The binder covers a patch of an allene oxide cyclase barrel-like domain-containing protein that is built mainly from β-strands, with loops at its margins. The patch presents an exposed strand edge, bordered by a mixture of aromatic, aliphatic and charged side chains. The binder is a miniprotein of 84 residues. All structures here are computed, and every statement about binding comes from a prediction for the interface, not from a measurement.

Target sequence: MQIAGVDLYINHPRVALGSPDWIPDDLDLDGKPATSSDTHVILRAQAQTVLIKVRLFRDHGEGVATDSSFTTVLDQTLYLADRRFAVGDVLGESRFVKYIGGPQRWHARISVDDPDGYAHAIDVVLRPES

Starting binder sequence: NPYGAIAERRDRDGILTVTAIGDEEDLDLDSTVDYLLSVVRNYPEIKEIRISPDPNSDTPEMREFTRKLARRLRKAGVKVRLLN

Folding the sequences together gives this model.
């Protein structure tokens, strides 16, 4: 089920997703379309010229159909201590924060429209871990 | 956008501007208060919260949510301004 849809303007070509806490200083894309820590994901995304569309889905175990043209760029567990998911710029200057409830550990599958360039659209599927 | 969320914008003047987006039934007052207090605690450069209305969600119910949010934050010692 889709639980959020946001349009995001960023000044730097990075989107931060995950915990609303500070992003670790040493999180580096290193040429990849996405990278993560236990709490945060950084994505390569288009800055300045467009609004980035981010859709957030909650999966209760039956699977969620997202845009089939998107490519999965990250598929791992995130620790969300306060059970909130944030989406915003990497500087923490502008973001959207959604309370998602459930447990603190969430499996995140993140897919983008352009894995080889700068993403304009991002789908995030969160499934509670048990 | 029917999905309840809190939009945040932080500037270098120490102002955190927040906007409740979507329907108030998708927002929880107690958890929103707790979250924003944790933000202010973790970012001491924030001197004031401004609560800005979403023009696409300007309903009596969202105004009531916003007033209650401001009251709760002020009671906890936070400087709050409601914008129109």
């Amino acid at each position: 089920m889709q639980i959020a849809g946001v349009d995001l303007y960023i000044n730097h070509p990075r989107v931060a997703l995950g915990s609303p806490d500070w992003i670790p200083d040493d999180l580096d894309l290193d040429g990849k379309p996405a990278t993560s820590s236990d709490t945060h994901v950084i994505l390569r995304a288009q800055a300045q010229t467009v609004l980035i569309k981010v859709r957030l889905f909650r999966d209760h175990g039956e699977g969620v159909a997202t845009d089939s043209s998107f490519t999965t760029v990250l598929d791992q567990t995130l620790y969300l201590a306060d059970r909130r998911f944030a989406v915003g710029d990497v500087l923490g200057e502008s973001r959207f924060v959604k309370y998602i409830g459930g447990p603190q550990r969430w499996h995140a599958r993140i897919s983008v429209d352009d894995p080889d360039g700068y993403a304009h659209a991002i789908d995030v599927v969160l499934r509670p871990e048990s | 956008n029917p999905y309840g969320a809190i939009a945040e914008r932080r500037d270098r003047d120490g102002i955190l501007t927040v906007t409740a987006i979507g329907d108030e039934e998708d927002l929880d007052l107690d958890s929103t208060v707790d979250y924003l207090l944790s933000v202010v605690r973790n970012y001491p450069e924030i001197k004031e919260i401004r609560i800005s209305p979403d023009p696409n969600s300007d309903t009596p119910e969202m105004r009531e949510f916003t007033r209650k949010l401001a009251r709760r934050l002020r009671k906890a010692g936070v400087k709050v301004r409601l914008l129109n």

In the starting model, the binder's first strand pairs with the target's strand edge: binder I6, E8 and R10 make backbone hydrogen bonds with target V97, R95 and E93, respectively, and E8 also forms a salt bridge with R95. Binder A7 and I21 rest against target F96. From the binder's first helix, S31 hydrogen-bonds to target R84, while Y35 lies against target P20, R84 and V97. Two loop tyrosines complete the site, with binder Y3 on target Q2, I3 and A4, and binder Y43 on target W22. Each variant is made from the current lead, initially this design, and is compared with it.

The first variant combines R10K and S31N, which together are predicted to be harmless. Lysine keeps the strand's backbone hydrogen bond to target E93, an interaction that needs no particular side chain. On the helix, asparagine preserves the hydrogen bonds to target R84 and also reaches target Y99. The added contact brings no evident advantage, and the starting design remains the lead.

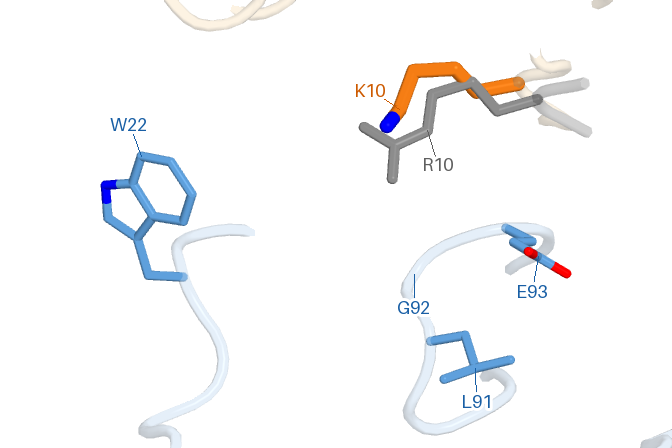
R10K is shown with target W22, L91, G92 and E93, with the old side chain in gray, the new one in orange and the target's residues in blue. Dashes in these pictures mark polar contacts in a single prediction; the text follows the consensus of the predictions, so the two can differ.

The pair E8V and Y35V comes out behind in the prediction, and the binder can no longer be placed reliably. Both original side chains engage target R95, the glutamate through a salt bridge and the tyrosine through a hydrogen bond. Valine can supply neither, and it is probably too short to replace the tyrosine ring across target P20, R84 and V97. The variant does not separate the two losses.

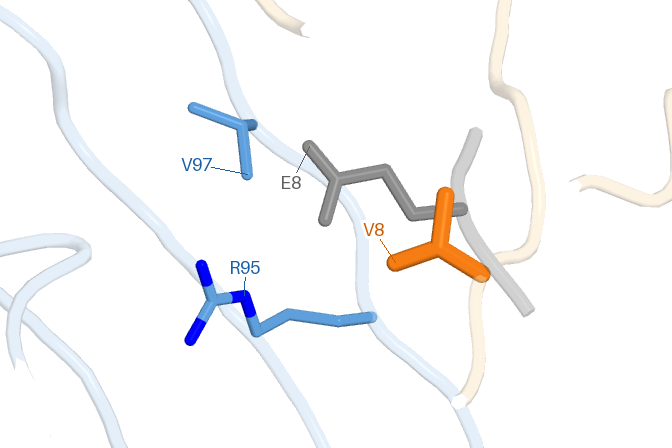
E8V is shown with target R95 and V97.

Introducing A5I and I6V into the first strand is predicted to destabilize the complex. In the lead, binder A5 only grazes target V97, while I6 pairs with its backbone. Both replacements are β-branched and normally suit a strand, yet the model finds no dependable binding arrangement. Added bulk at position 5 or reduced bulk at position 6 could be responsible.

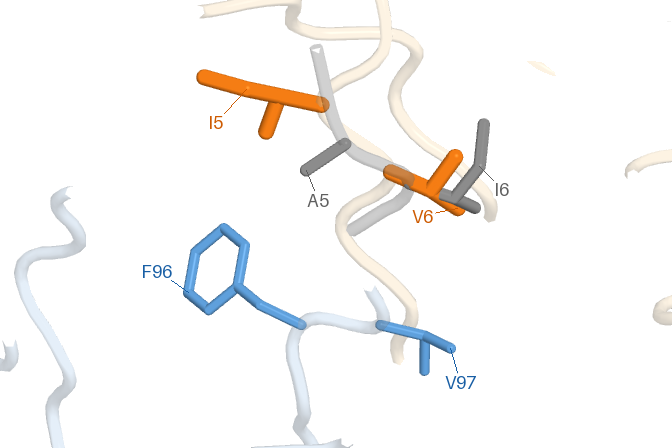
I6V and A5I are shown with target F96 and V97, with the variant laid onto the earlier design's pose.

The single substitution R9K is predicted to boost binding. Arginine and lysine at this strand position both make only marginal contact with target E93 and S94, so the local contacts do not explain the gain. The visible differences lie near the binder's N-terminus, where Y3 leaves target I3 and meets target R58, and G4 exchanges its hydrogen bond to target K98 for backbone pairing with target Y99. This variant becomes the current lead.

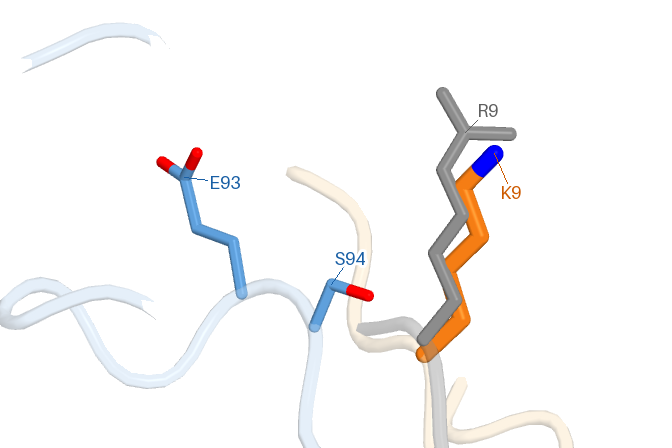
R9K is shown with target E93 and S94.

Together, Y3F and K9Y are predicted to be harmful. Phenylalanine keeps the loop's backbone hydrogen bond to target K98 but loses the packing that tyrosine makes with target R58 and Y99. The new tyrosine at position 9 settles against target S94, at the cost of a positive charge near target E93. Either change may contribute, and the new contact is not enough to compensate.

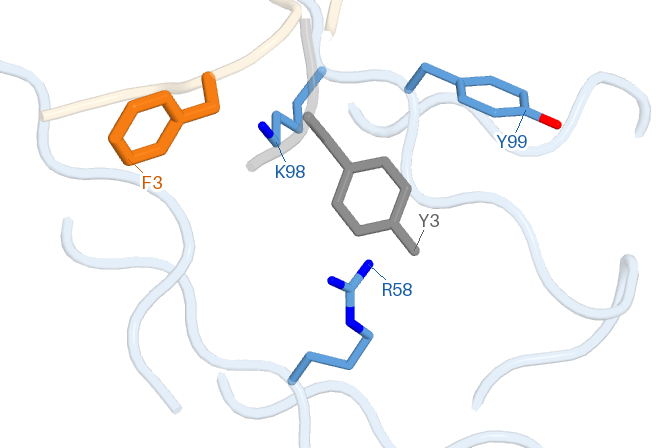
Y3F is shown with target R58, K98 and Y99.

The variant carrying P2A and E8D falls far behind in the prediction, leaving the binder's position uncertain. Binder P2 has no stable contact to lose, whereas E8 both lies along target R95 and pairs with its charge. Aspartate retains the charge but is shorter and less suited to a β-strand, which could weaken the pairing. A looser N-terminus without proline may also play a part.

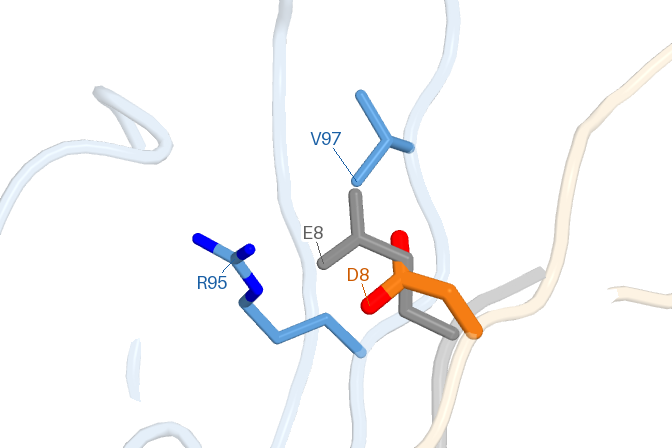
E8D is shown with target R95 and V97.

Combining I6M with E8A is predicted to diminish binding sharply, and no reliable pose emerges. These binder positions supply the backbone hydrogen bonds to target V97 and R95. Methionine gives up the branching of isoleucine, and alanine removes most of the side chain that lies against R95. Although either residue can make backbone hydrogen bonds, the two together may hold the strand less firmly in its pairing conformation.

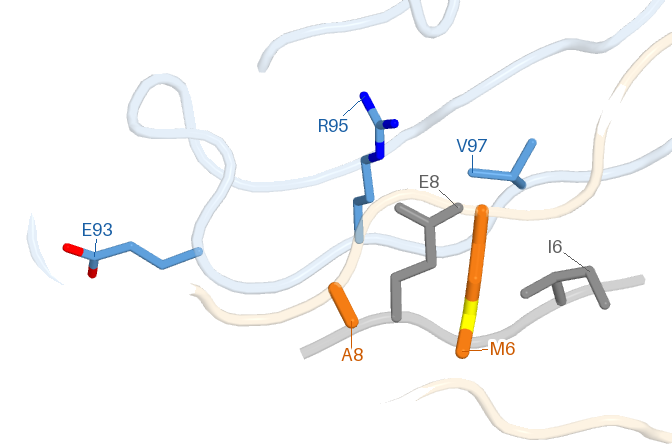
I6M and E8A are shown with target E93, R95 and V97, with the variant laid onto the earlier design's pose.

Swapping the adjacent basic residues, through K9R and R10K, is predicted to be harmful. Position 9 still only brushes target E93 and S94. Position 10 keeps its pairing with E93 but loses the hydrogen bond that arginine donates to the backbone of target L91. Binder Y3 also returns from target R58 to the target's N-terminal strand, and G4 loses its pairing with target Y99. Since the variant undoes R9K, the decline need not come from R10K.

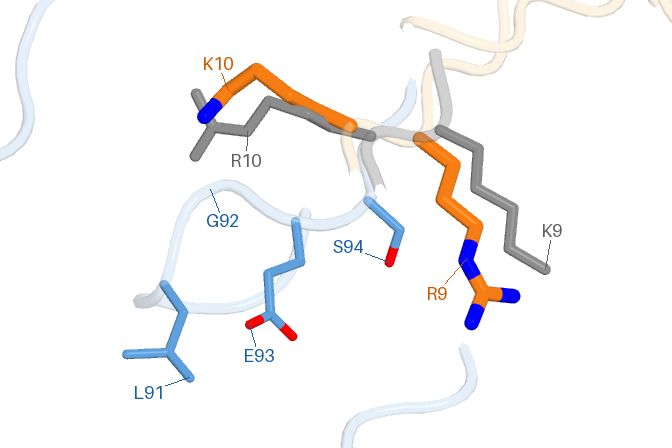
R10K and K9R are shown with target L91, G92, E93 and S94.

With A5V and D28N, the design comes out ahead in the prediction. Alanine at position 5 touches target F96 and K98, whereas valine packs only on K98. Loop position 28 has no persistent contact in either form. Binder Y3 moves onto target Q2, I3 and A4, giving up target R58 and its hydrogen bond to K98, and G4 no longer pairs with target Y99. Valine's preference for strands or the removal of a negative charge might help, but the contacts offer no clear explanation. Both substitutions pass into the current lead.

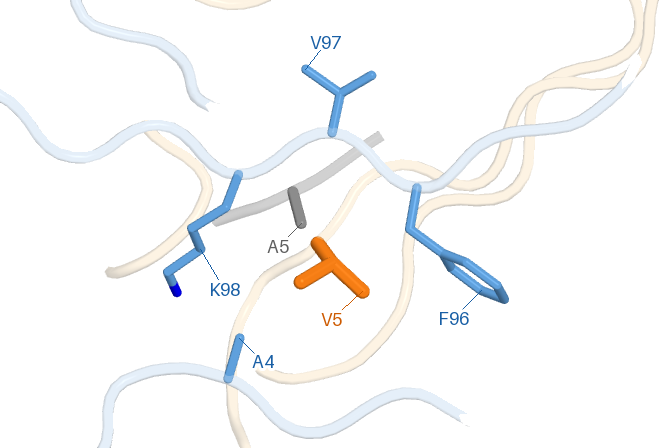
A5V is shown with target A4, F96, V97 and K98.

On this background, P2N and A7L are predicted to destabilize the complex substantially. Leucine packs on target F96, as alanine does, and the new asparagine lightly touches target A4 and K98. Binder V5 gains contact with F96, but binder Y3 loses target I3, and the salt bridge between binder D26 and target K98 disappears. These shifts suggest that the pair disturbs the fit around the binder's N-terminus in this sequence.

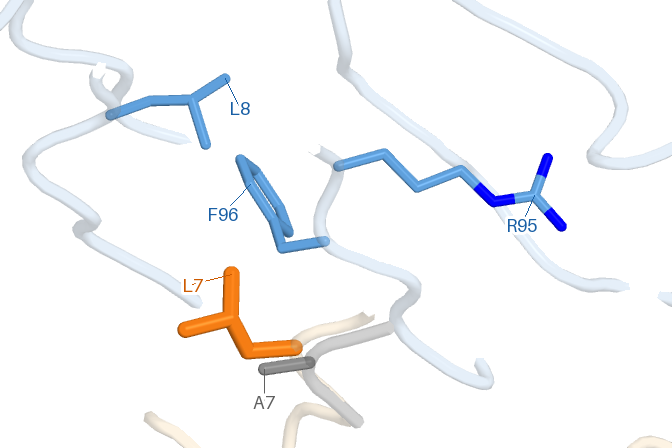
A7L is shown with target L8, R95 and F96.

The substitutions Y3K and S31D are predicted to be very harmful. Lysine abandons the tyrosine's packing on target Q2, I3 and A4, making just a backbone hydrogen bond to target K98, and binder D26 loses its salt bridge to that residue. Aspartate might seem a natural partner for target R84, but it retains only the backbone hydrogen bond, losing serine's side-chain bond and its contact with target Y99. Both sites are disturbed, so neither can be singled out.

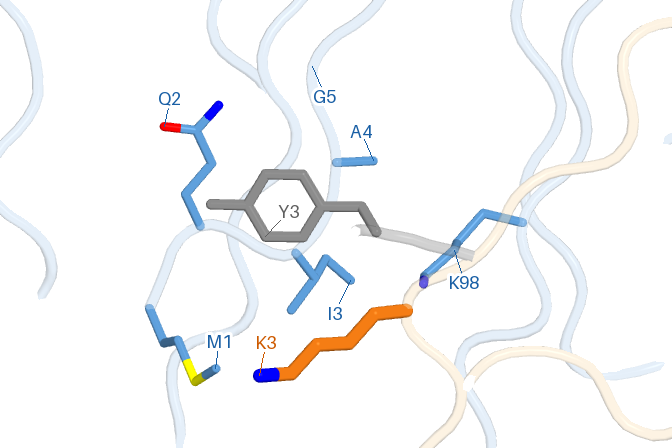
Y3K is shown with target M1, Q2, I3, A4, G5 and K98.

Pairing E8T with K9L is predicted to diminish binding greatly, and the model cannot settle on a placement for the binder. Threonine removes the salt bridge to target R95, while leucine removes the positive charge beside target E93. Threonine generally suits strands, so poor strand preference is an unlikely explanation. Without a trustworthy structure, the cause remains open.

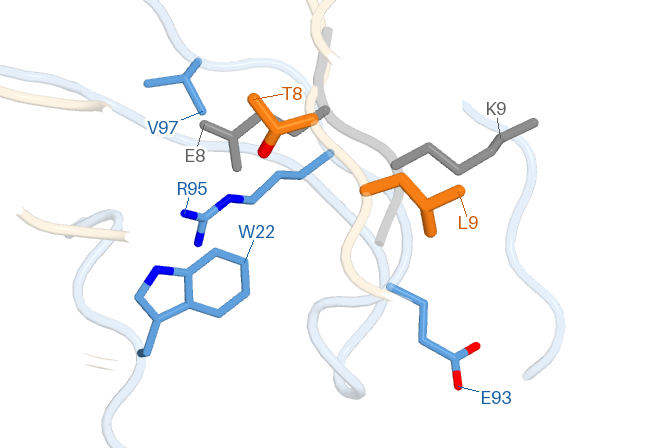
E8T and K9L are shown with target W22, E93, R95 and V97, with the variant laid onto the earlier design's pose.

The combination of E8V and K75D is predicted to be helpful. Valine gives up the salt bridge and side-chain packing with target R95 but keeps the backbone hydrogen bond. Position 75, on the binder's second helix, makes no lasting contact before or after. A branched, nonpolar residue may support the paired strand, or the charge reversal may suit a patch rich in arginine and lysine; neither effect is isolated. The salt bridge is evidently dispensable here, which casts suspicion on Y35V in the earlier pairing with E8V, although the background has changed. This variant becomes the current lead.

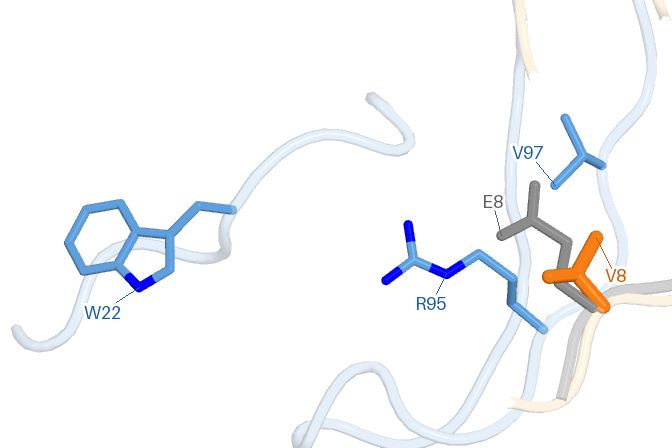
E8V is shown with target W22, R95 and V97.

With I21T and D34N, the design comes out far behind in the prediction and lacks a credible pose. Binder I21, on the second strand, packs against target F96, and the smaller, polar threonine is probably a poorer partner for that ring. Binder D34 makes only glancing contact with target R84, although neutralizing it could also remove a favorable electrostatic attraction.

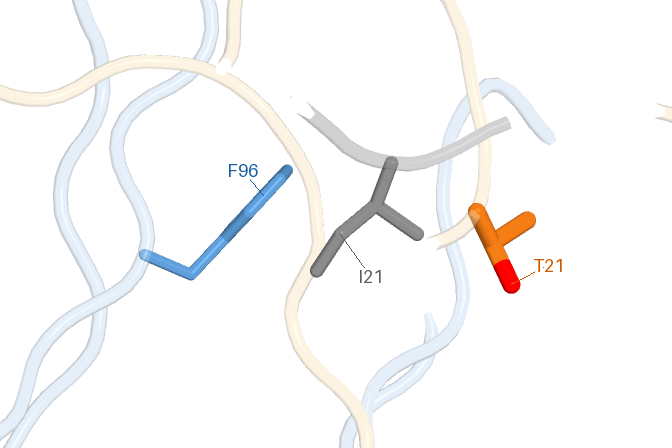
I21T is shown with target F96.

On its own, Y3M is predicted to be harmless. Methionine lies against target Q2, I3 and A4 just as tyrosine does. This suggests that a sizeable, largely nonpolar side chain is sufficient here, without an aromatic ring or hydroxyl group. As there is no gain, the lead keeps its tyrosine.

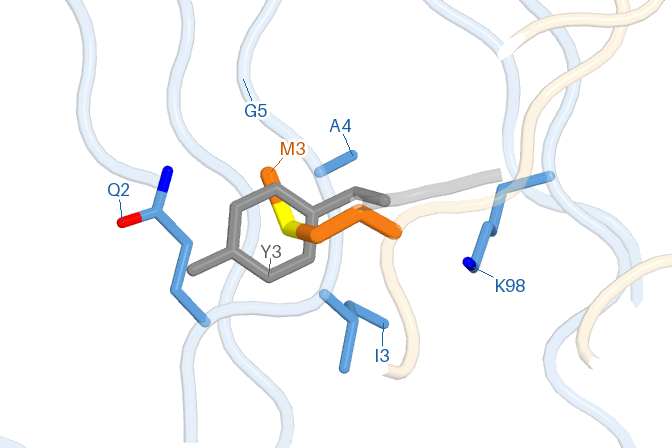
Y3M is shown with target Q2, I3, A4, G5 and K98.

Applied to the current lead, P2N and A7L are predicted to stabilize the complex. Asparagine stays clear of the target, leucine takes over alanine's contact with target F96, and binder K9 now packs on target S94. The losses at binder Y3 and D26 that accompanied this pair earlier do not recur. Leucine may cover the aromatic ring more fully, but the benefit of the pair appears to depend on the background, which now includes E8V and K75D. Both substitutions are carried forward.

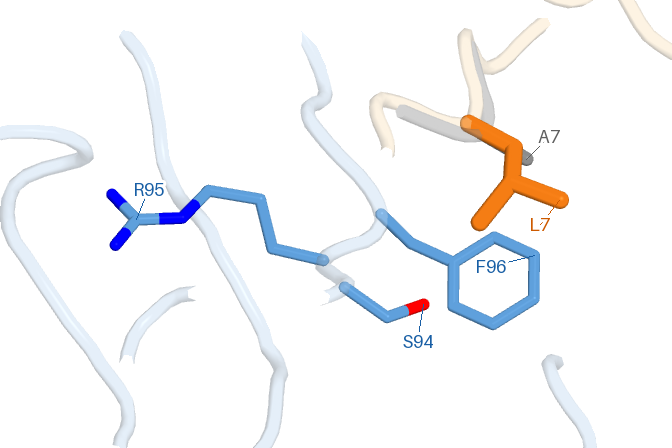
A7L is shown with target S94, R95 and F96.

The single substitution Y3K is predicted to diminish binding severely. Lysine merely skims target Q2, I3, A4 and K98, and the salt bridge from binder D26 to K98 is again lost. With no accompanying change, the effect can be assigned to position 3. Since methionine is tolerated, the likely problem is the positive charge, which is poorly suited to this packing site and lies close to the target's own lysine. The lead is unchanged.

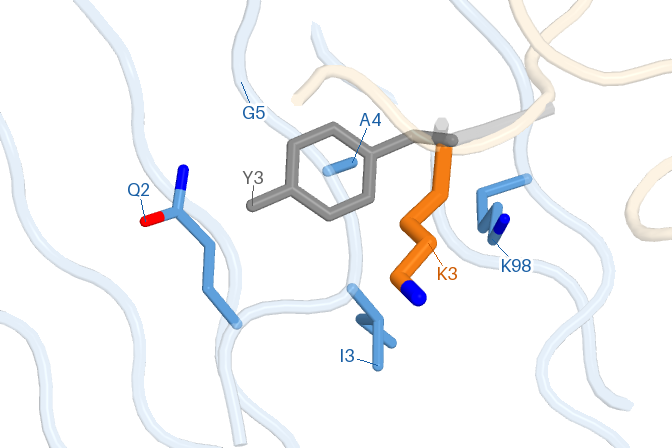
Y3K is shown with target Q2, I3, A4, G5 and K98.

The best design overall carries P2N, A5V, A7L, E8V, R9K, D28N and K75D. It comes out far ahead of the starting design in the prediction, with a confidently modelled interface.

Final binder sequence: NNYGVILVKRDRDGILTVTAIGDEEDLNLDSTVDYLLSVVRNYPEIKEIRISPDPNSDTPEMREFTRKLARRLRDAGVKVRLLN

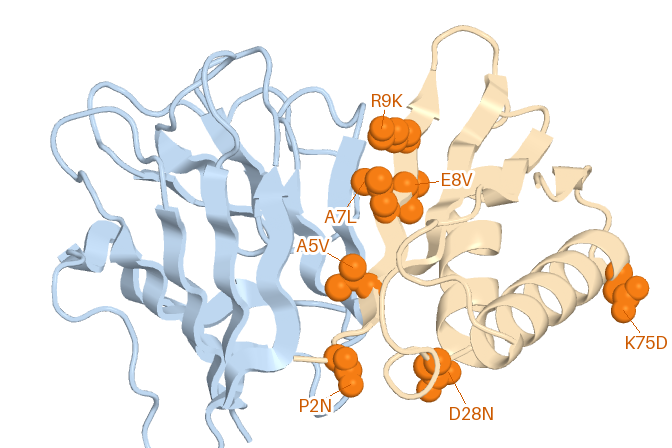
The final complex is shown with the target in pale blue, the binder in pale orange and the side chains that differ from the start as orange spheres.

For this target, the predictions favor a binder strand that pairs through positions 6, 8 and 10 with the backbones of target V97, R95 and E93. The preferred strand has nonpolar V5, I6, L7 and V8, followed by basic K9 and R10. Target F96 is best served by hydrophobic partners at binder positions 7 and 21, and target Q2, I3 and A4 by tyrosine or methionine at position 3. Around this core, the best model places acidic binder D26 against target K98, a small hydrogen-bonding residue at position 31 against target R84, Y35 across target P20, R84 and V97, and Y43 against target W22.

The clearest thing to avoid is lysine at binder position 3. The predictions also disfavor variants that shrink I21 or Y35, replace I6, or put aspartate, alanine or threonine at position 8, although each of these changes comes with a second substitution. Even the favored residues at positions 7 and 8 are predicted to help only in some combinations, so they are best judged together with the rest of the sequence.